# Designing a minibinder against GemA

The target is GemA protein from Pseudomonadota.

Target sequence: MPSKSSDQRARLIQLIHIAANELGMDDDSYRQMLANIPQLEGARSVAKLPIPKLKLVLETLKAKGFKVVPKTAKPQRKLADDPQSKLIRHLWLSLHTADKVRDPSEQALAKYVARLTKVDQLQWLNGKQAATVIESLKDWLER

Starting binder sequence: GKKLEKEEEKIMEKAFNKALKKYLKSLKKAERGEDEDAAYLTPSEMSFFGYMYRNYPQFFEEVIQ

Computed backbone of the complex, before any changes:
């Protein structure tokens, strides 16, 4: 089992890159930001930074406008949030993680679902249609 | 209902942990200097972890304090 601090570093680095992406930073801007943080001592990458320095990078991204989602807040008002749609989305993402689906996007999922059911939006599926999609995705994942 | 939401969260947590373990392998390469770019998220990883952060922020709770 990986150590707790190894998981923490990975999650911090993921969040740092998510934040940079959400702020629209290209690679040059991102590396310039790192170079401008004196505590990083010229590091051009976060890959070798210890947790305290990673937290400093995250704080820098927050200062540039990255909004951290509070742990007690409900998830953002989002695509379909009913249990059926969440399960369908999960199965799609599981297929992507298993390298069976190339494109994990909501658009690609919606296209697959429309092919099976002729319904253009996940939130519009009735229970029978949702069950059909769920069983199809489960079968695909188990192949 | 409530039971289905808990089952969904367990499924999503398993998917998150599997993807995280895969990313850890790439991150170790970057830490050793074998592939400095391996610490970045691939487009597929960015889509997945971005979705997980927006919809399941509890999986990032330990690092956002």

All structures and changes in binding described here are predictions, not measurements.

## M46Q + Y53F

Binder M46 rests against target H17, I18 and N21, while Y53 contacts target L15, F66 and V69 and hydrogen-bonds to the V69 backbone. How do these replacements affect binding?

Result: The mutant is predicted to be neutral, and the starting design remains the parent sequence. Q46 only grazes target N21. F53 loses the hydrogen bond but, along with binder F49 and F60, reaches target I18, which may offset the losses.

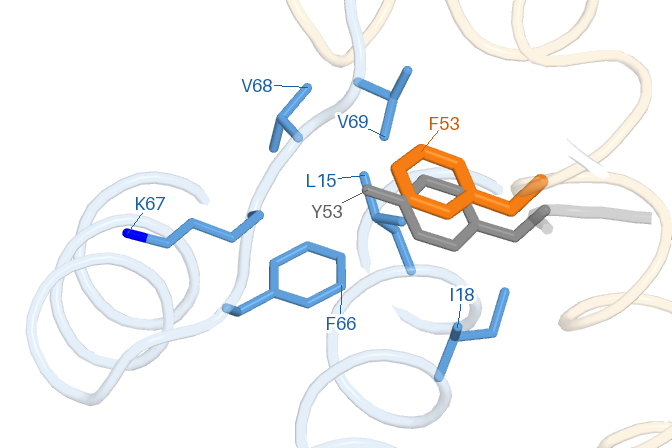
Y53F near target L15, I18, F66 and V69, with the old side chain gray, the new one orange and target residues blue. These views use one predicted model apiece and draw its polar contacts as dashes; only those that persist from model to model count as bonds in the text.

## F48K + N55D

Binder F48 lies against target L93, and N55 brushes target P75. What happens when both become charged?

Result: Binding is predicted to weaken, so the pair is dropped. K48 keeps target L93 and hydrogen-bonds to T97, while D55 meets target K86. These gains may not repay the cost of putting charge beside a hydrophobic residue.

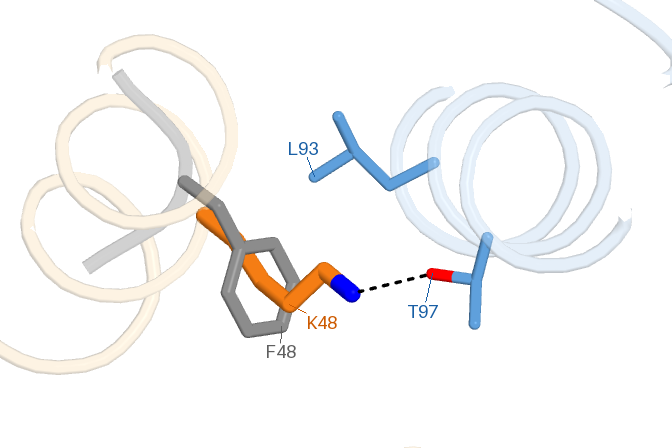
F48K with target L93 and T97.

## L27D + M46Q

Binder L27 nestles among target A10, I13 and A47, and M46 covers target H17, I18 and N21. Do polar replacements suit these sites?

Result: The calculation disfavors the mutant and finds no reliable bound arrangement, so it is discarded. M46Q was tolerated alongside Y53F, which casts suspicion on the aspartate in a nonpolar patch.

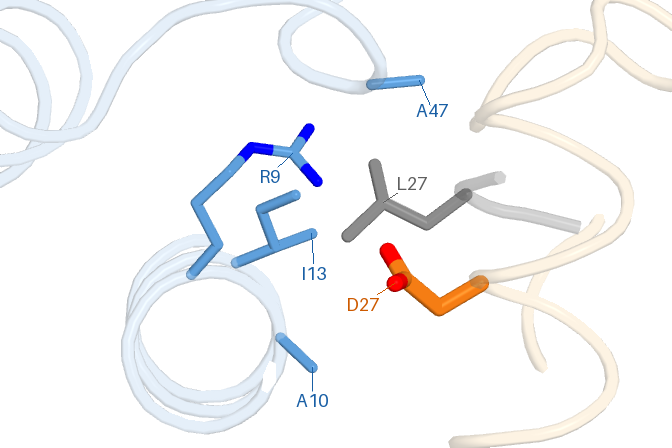
L27D with target R9, A10, I13 and A47.

## S44Y + R54H

Binder S44 hydrogen-bonds to target H96, whereas R54 scarcely reaches target E22 and Q76. What do ring-bearing side chains do here?

Result: This mutant is predicted to bind more tightly and becomes the parent sequence. Y44 lies along target R102 and D103, hydrogen-bonding to the R102 backbone. H54 fits against target E22 and hydrogen-bonds to it. Either replacement could supply the gain.

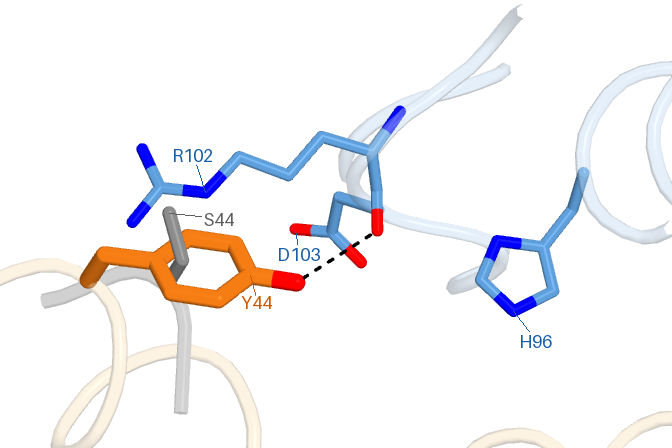
S44Y with target H96, R102 and D103.

## A19E + L24F + R32K + Y44S

Binder A19 and R32 have no lasting target partners, L24 touches target S6 and A10, and Y44 engages target R102 and D103. How does this combination fare?

Result: It is predicted to be deleterious and is not kept. E19 hydrogen-bonds to target H96, F24 exchanges target A10 for P2, K32 stays free, and S44 just skims target D103. No single cause can be picked out.

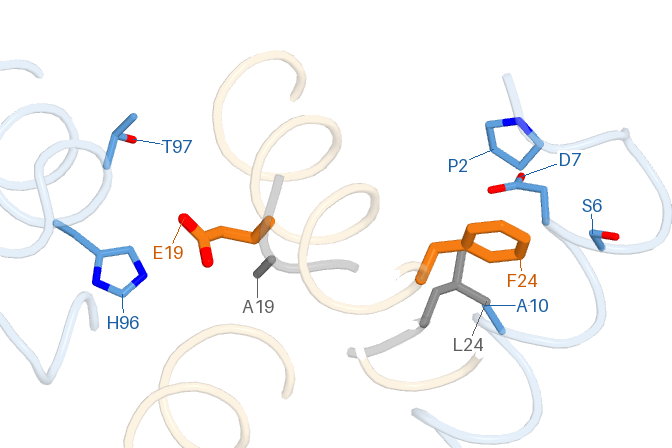
L24F and A19E with target P2, S6, A10 and H96.

## A39F

In the binder's loop, A39 touches target A47 and hydrogen-bonds through its backbone to target H17. What does a larger side chain do?

Result: A39F is predicted to weaken binding greatly and is rejected. No dependable complex emerges, probably because the ring cannot fit where the loop hugs the target.

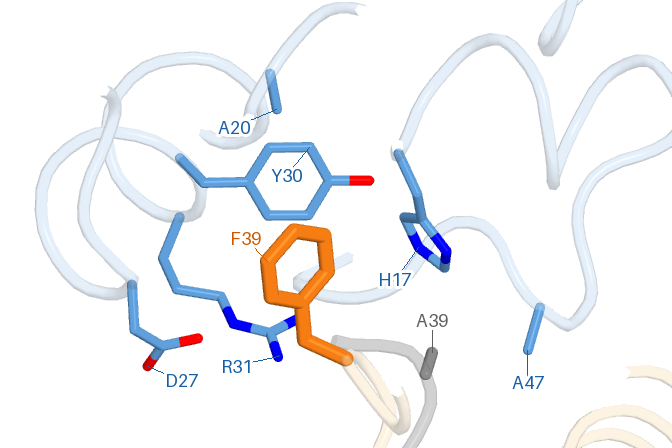
A39F with target H17, Y30, R31 and A47.

## L27K + E31G

Binder L27 contacts target A10, I13 and A47, and E31 forms a salt bridge with target R9. How does the complex respond to lysine and glycine?

Result: The mutant is strongly disfavored by the calculation, which cannot place it convincingly, and the parent sequence stands. Charge again enters the nonpolar patch, while glycine removes the salt bridge and may loosen the helix.

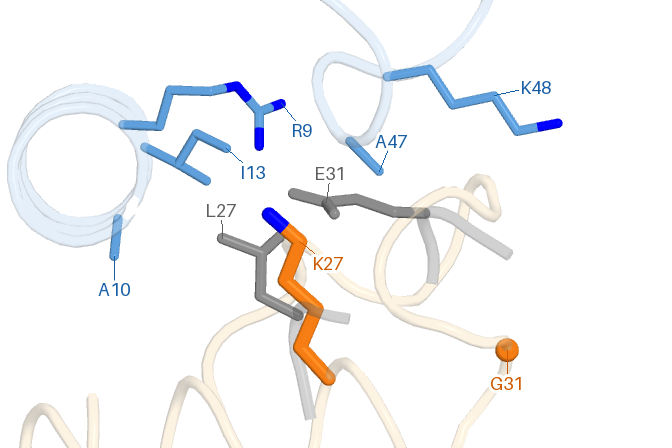
L27K and E31G laid onto the parent's pose, with target R9, A10, I13 and A47.

## E31F + A39R + Y56W + F59H

Binder E31 pairs with target R9, and A39 sits by target H17 and A47. Y56 hydrogen-bonds to target R77, as the F59 backbone does to target R11. What follows from replacing them together?

Result: Much weaker binding is predicted, with no trustworthy pose, and none of the replacements is retained. Crowding at position 39 would fit the A39F outcome, although the others may contribute.

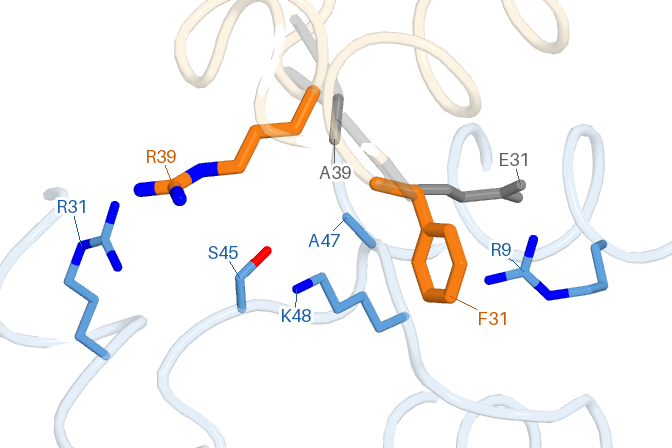
A39R and E31F laid onto the parent's pose, with target R9, R31 and A47.

## L20S

Binder L20 leans on target D7 and R11. What is the effect of a small polar replacement?

Result: L20S is predicted to strengthen binding and joins the parent sequence. S20 lightly touches target R11 and Q14, and binder P57 gains target P75. The contacts offer little explanation, though serine may suit these charged surroundings better than leucine.

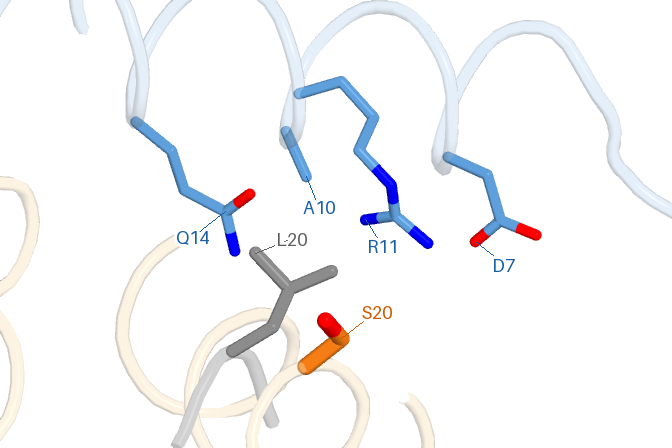
L20S with target D7, R11 and Q14.

## M12K + F16W + E31W + I64E

Binder M12 contacts target L93, F16 and E31 meet target R11 and R9 respectively, and I64 touches target V68 and K71. How do added charge and bulk fare?

Result: The set is predicted to be highly deleterious and is abandoned. Without a credible complex the cause is uncertain, but charges at positions 12 and 64 would face hydrophobic partners, and the bridge to target R9 is removed.

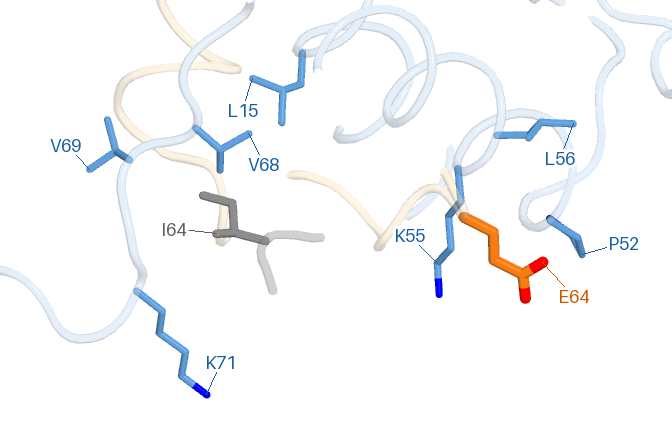
I64E laid onto the parent's pose, with target L15, V68, V69 and K71.

## I11L + M12F + F16Y + Y44S

Binder I11 rests on target H90, M12 on target L93, F16 on target R11 and Y44 on target R102. What does this combination do?

Result: The calculation favors it, making it the new parent sequence. L11 spans target H90 and L93, and F12 contacts target L79, R89 and L93. Binder Y16 and S20 hydrogen-bond to target Q14, while S44 meets target D103. Broader packing and new hydrogen bonds plausibly share the credit. Y44S appears in both a favored and a disfavored mutant, so tyrosine there seems dispensable.

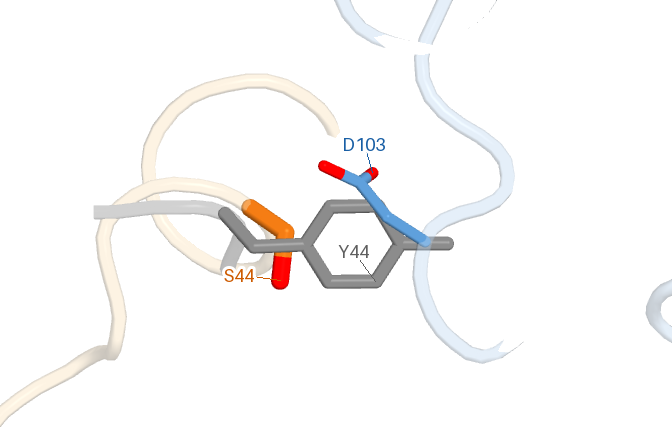
Y44S beside target D103, with the old binder laid onto the new pose.

## E62H

Binder E62 touches target Q8 and forms a salt bridge with target R11. How does histidine compare?

Result: The mutant is predicted to bind more weakly, so E62 stays. H62 makes only glancing contact with both partners. Losing the charge pair probably outweighs a restored hydrogen bond from the binder's F59 backbone to target R11.

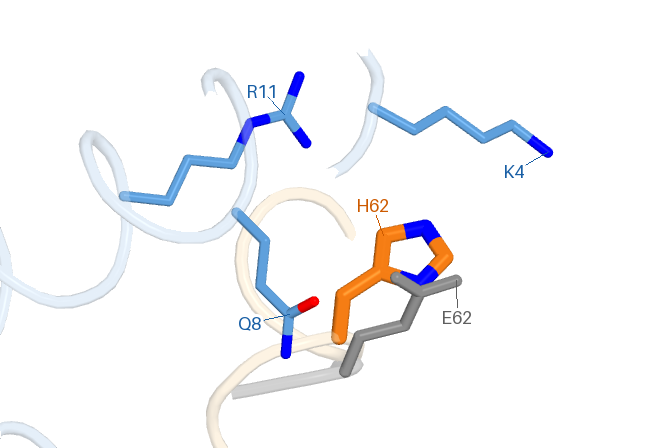
E62H with target K4, Q8 and R11.

## F59Y + E61R

Binder F59 grazes target R11, and E61 forms a salt bridge with target K71. What do an added hydroxyl and a reversed charge do?

Result: The pair is predicted to weaken binding sharply and is set aside. The Y59 backbone hydrogen-bonds to target R11, but R61 hardly meets target K71, suggesting repulsion. Hydrogen bonds from binder Y16 and S20 to target Q14, and from Y40 to target D27, also disappear.

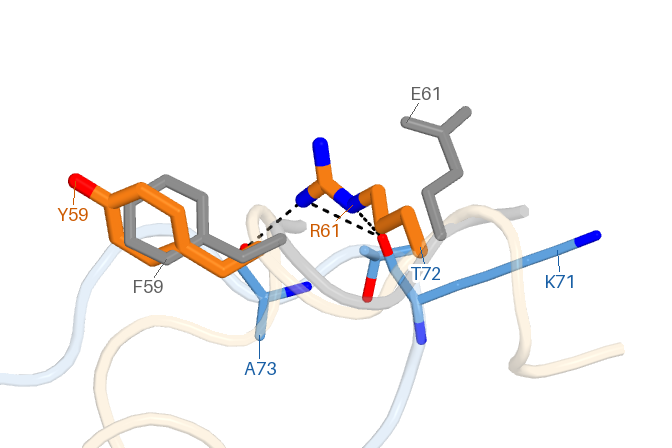
E61R and F59Y with target K71, T72 and A73.

## F12L + A30S

Binder F12 lies against target L79, R89 and L93, while A30 brushes target A47 and K48. What do leucine and serine change?

Result: Predicted binding is far weaker, and the parent sequence is unchanged. L12 holds no stable contact, and S30 remains peripheral. The binder shifts, breaking the salt bridge from its K18 to target D99. Loss of the ring is the likelier cause, though it is not tested alone.

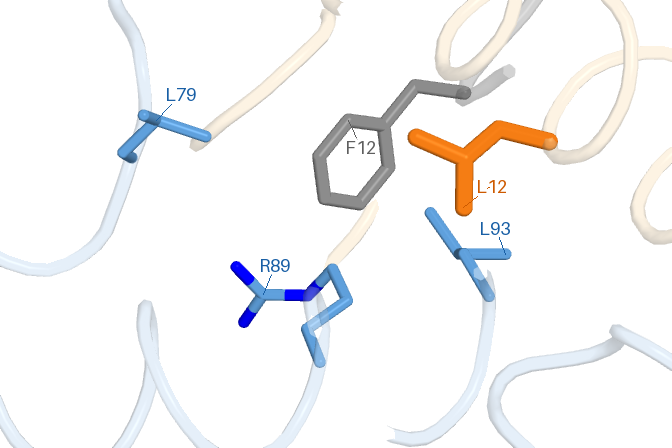
F12L with target L79, R89 and L93.

## F48I

Binder F48 now rests on target P104 and S105. How does a branched aliphatic side chain compare?

Result: The calculation strongly disfavors F48I, so phenylalanine remains. I48 contacts target L93 instead, while binder S44 loses target D103 and Y23 loses target A10. The flat ring appears to hold this target loop in a way hydrophobicity alone cannot.

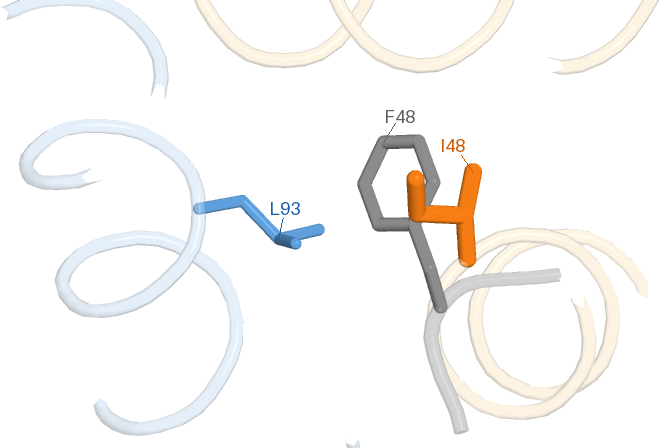
F48I near target L93, with the old binder laid onto the new pose.

## K18E + K22F + K28E + E31F

Binder K18 touches target H96, hydrogen-bonds to the target's T97 backbone and pairs with target D99. K22 sits near the like-charged target R102, K28 has no steady partner, and E31 pairs with target R9. What does redistributing charge do?

Result: The mutant is predicted to bind much more weakly and is discarded. E18, F22 and E28 make no persistent contacts, and F31 moves onto target K48. The lost salt bridges probably outweigh any relief of repulsion near target R102.

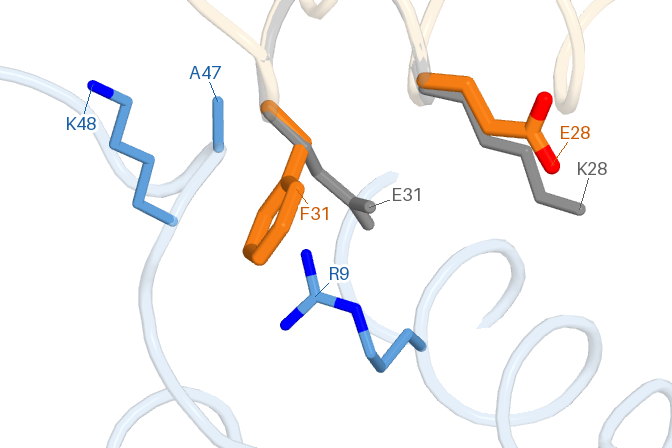
E31F and K28E near target R9, A47 and K48, with the old binder laid onto the new pose.

## The final design

The best design carries I11L + M12F + F16Y + L20S + R54H, with position 44 back to serine. It is predicted to bind far more tightly than the start.

Final sequence: GKKLEKEEEKLFEKAYNKASKKYLKSLKKAERGEDEDAAYLTPSEMSFFGYMYHNYPQFFEEVIQ

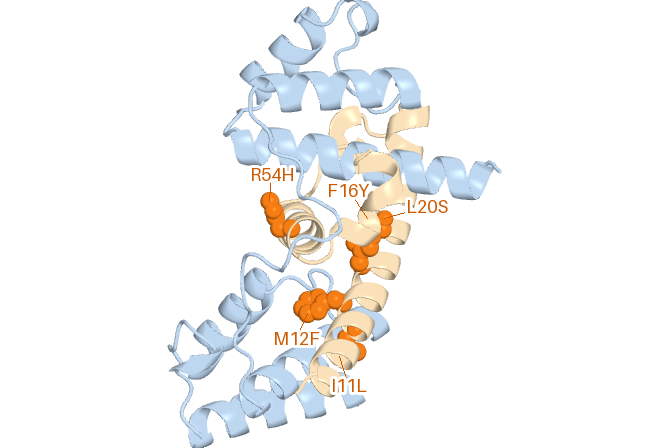
The final complex, with the target pale blue, the binder pale orange and side chains that differ from the start as orange spheres.

## What the predictions favor against GemA

The predictions favor aromatic rings at binder position 12, against target L79 and L93, and position 48, against target P104 and S105. Hydrophobic L11, L27 and I64 supply further packing. The binder's loop keeps a small A39 beside target A47, with Y40 hydrogen-bonding to target D27 and R31. Binder Y16 and S20 provide hydroxyls for target Q14, and H54 pairs with target E22.

Complementary charges are also favored: binder K18 opposite target D99, and binder E31, E61 and E62 opposite target R9, K71 and R11 respectively.

The calculations argue against bulk at binder position 39, charge at 27, loss of the rings at 12 and 48, and broken salt bridges. The evidence is most direct for A39, F48, E62 and S20, since those positions were changed alone.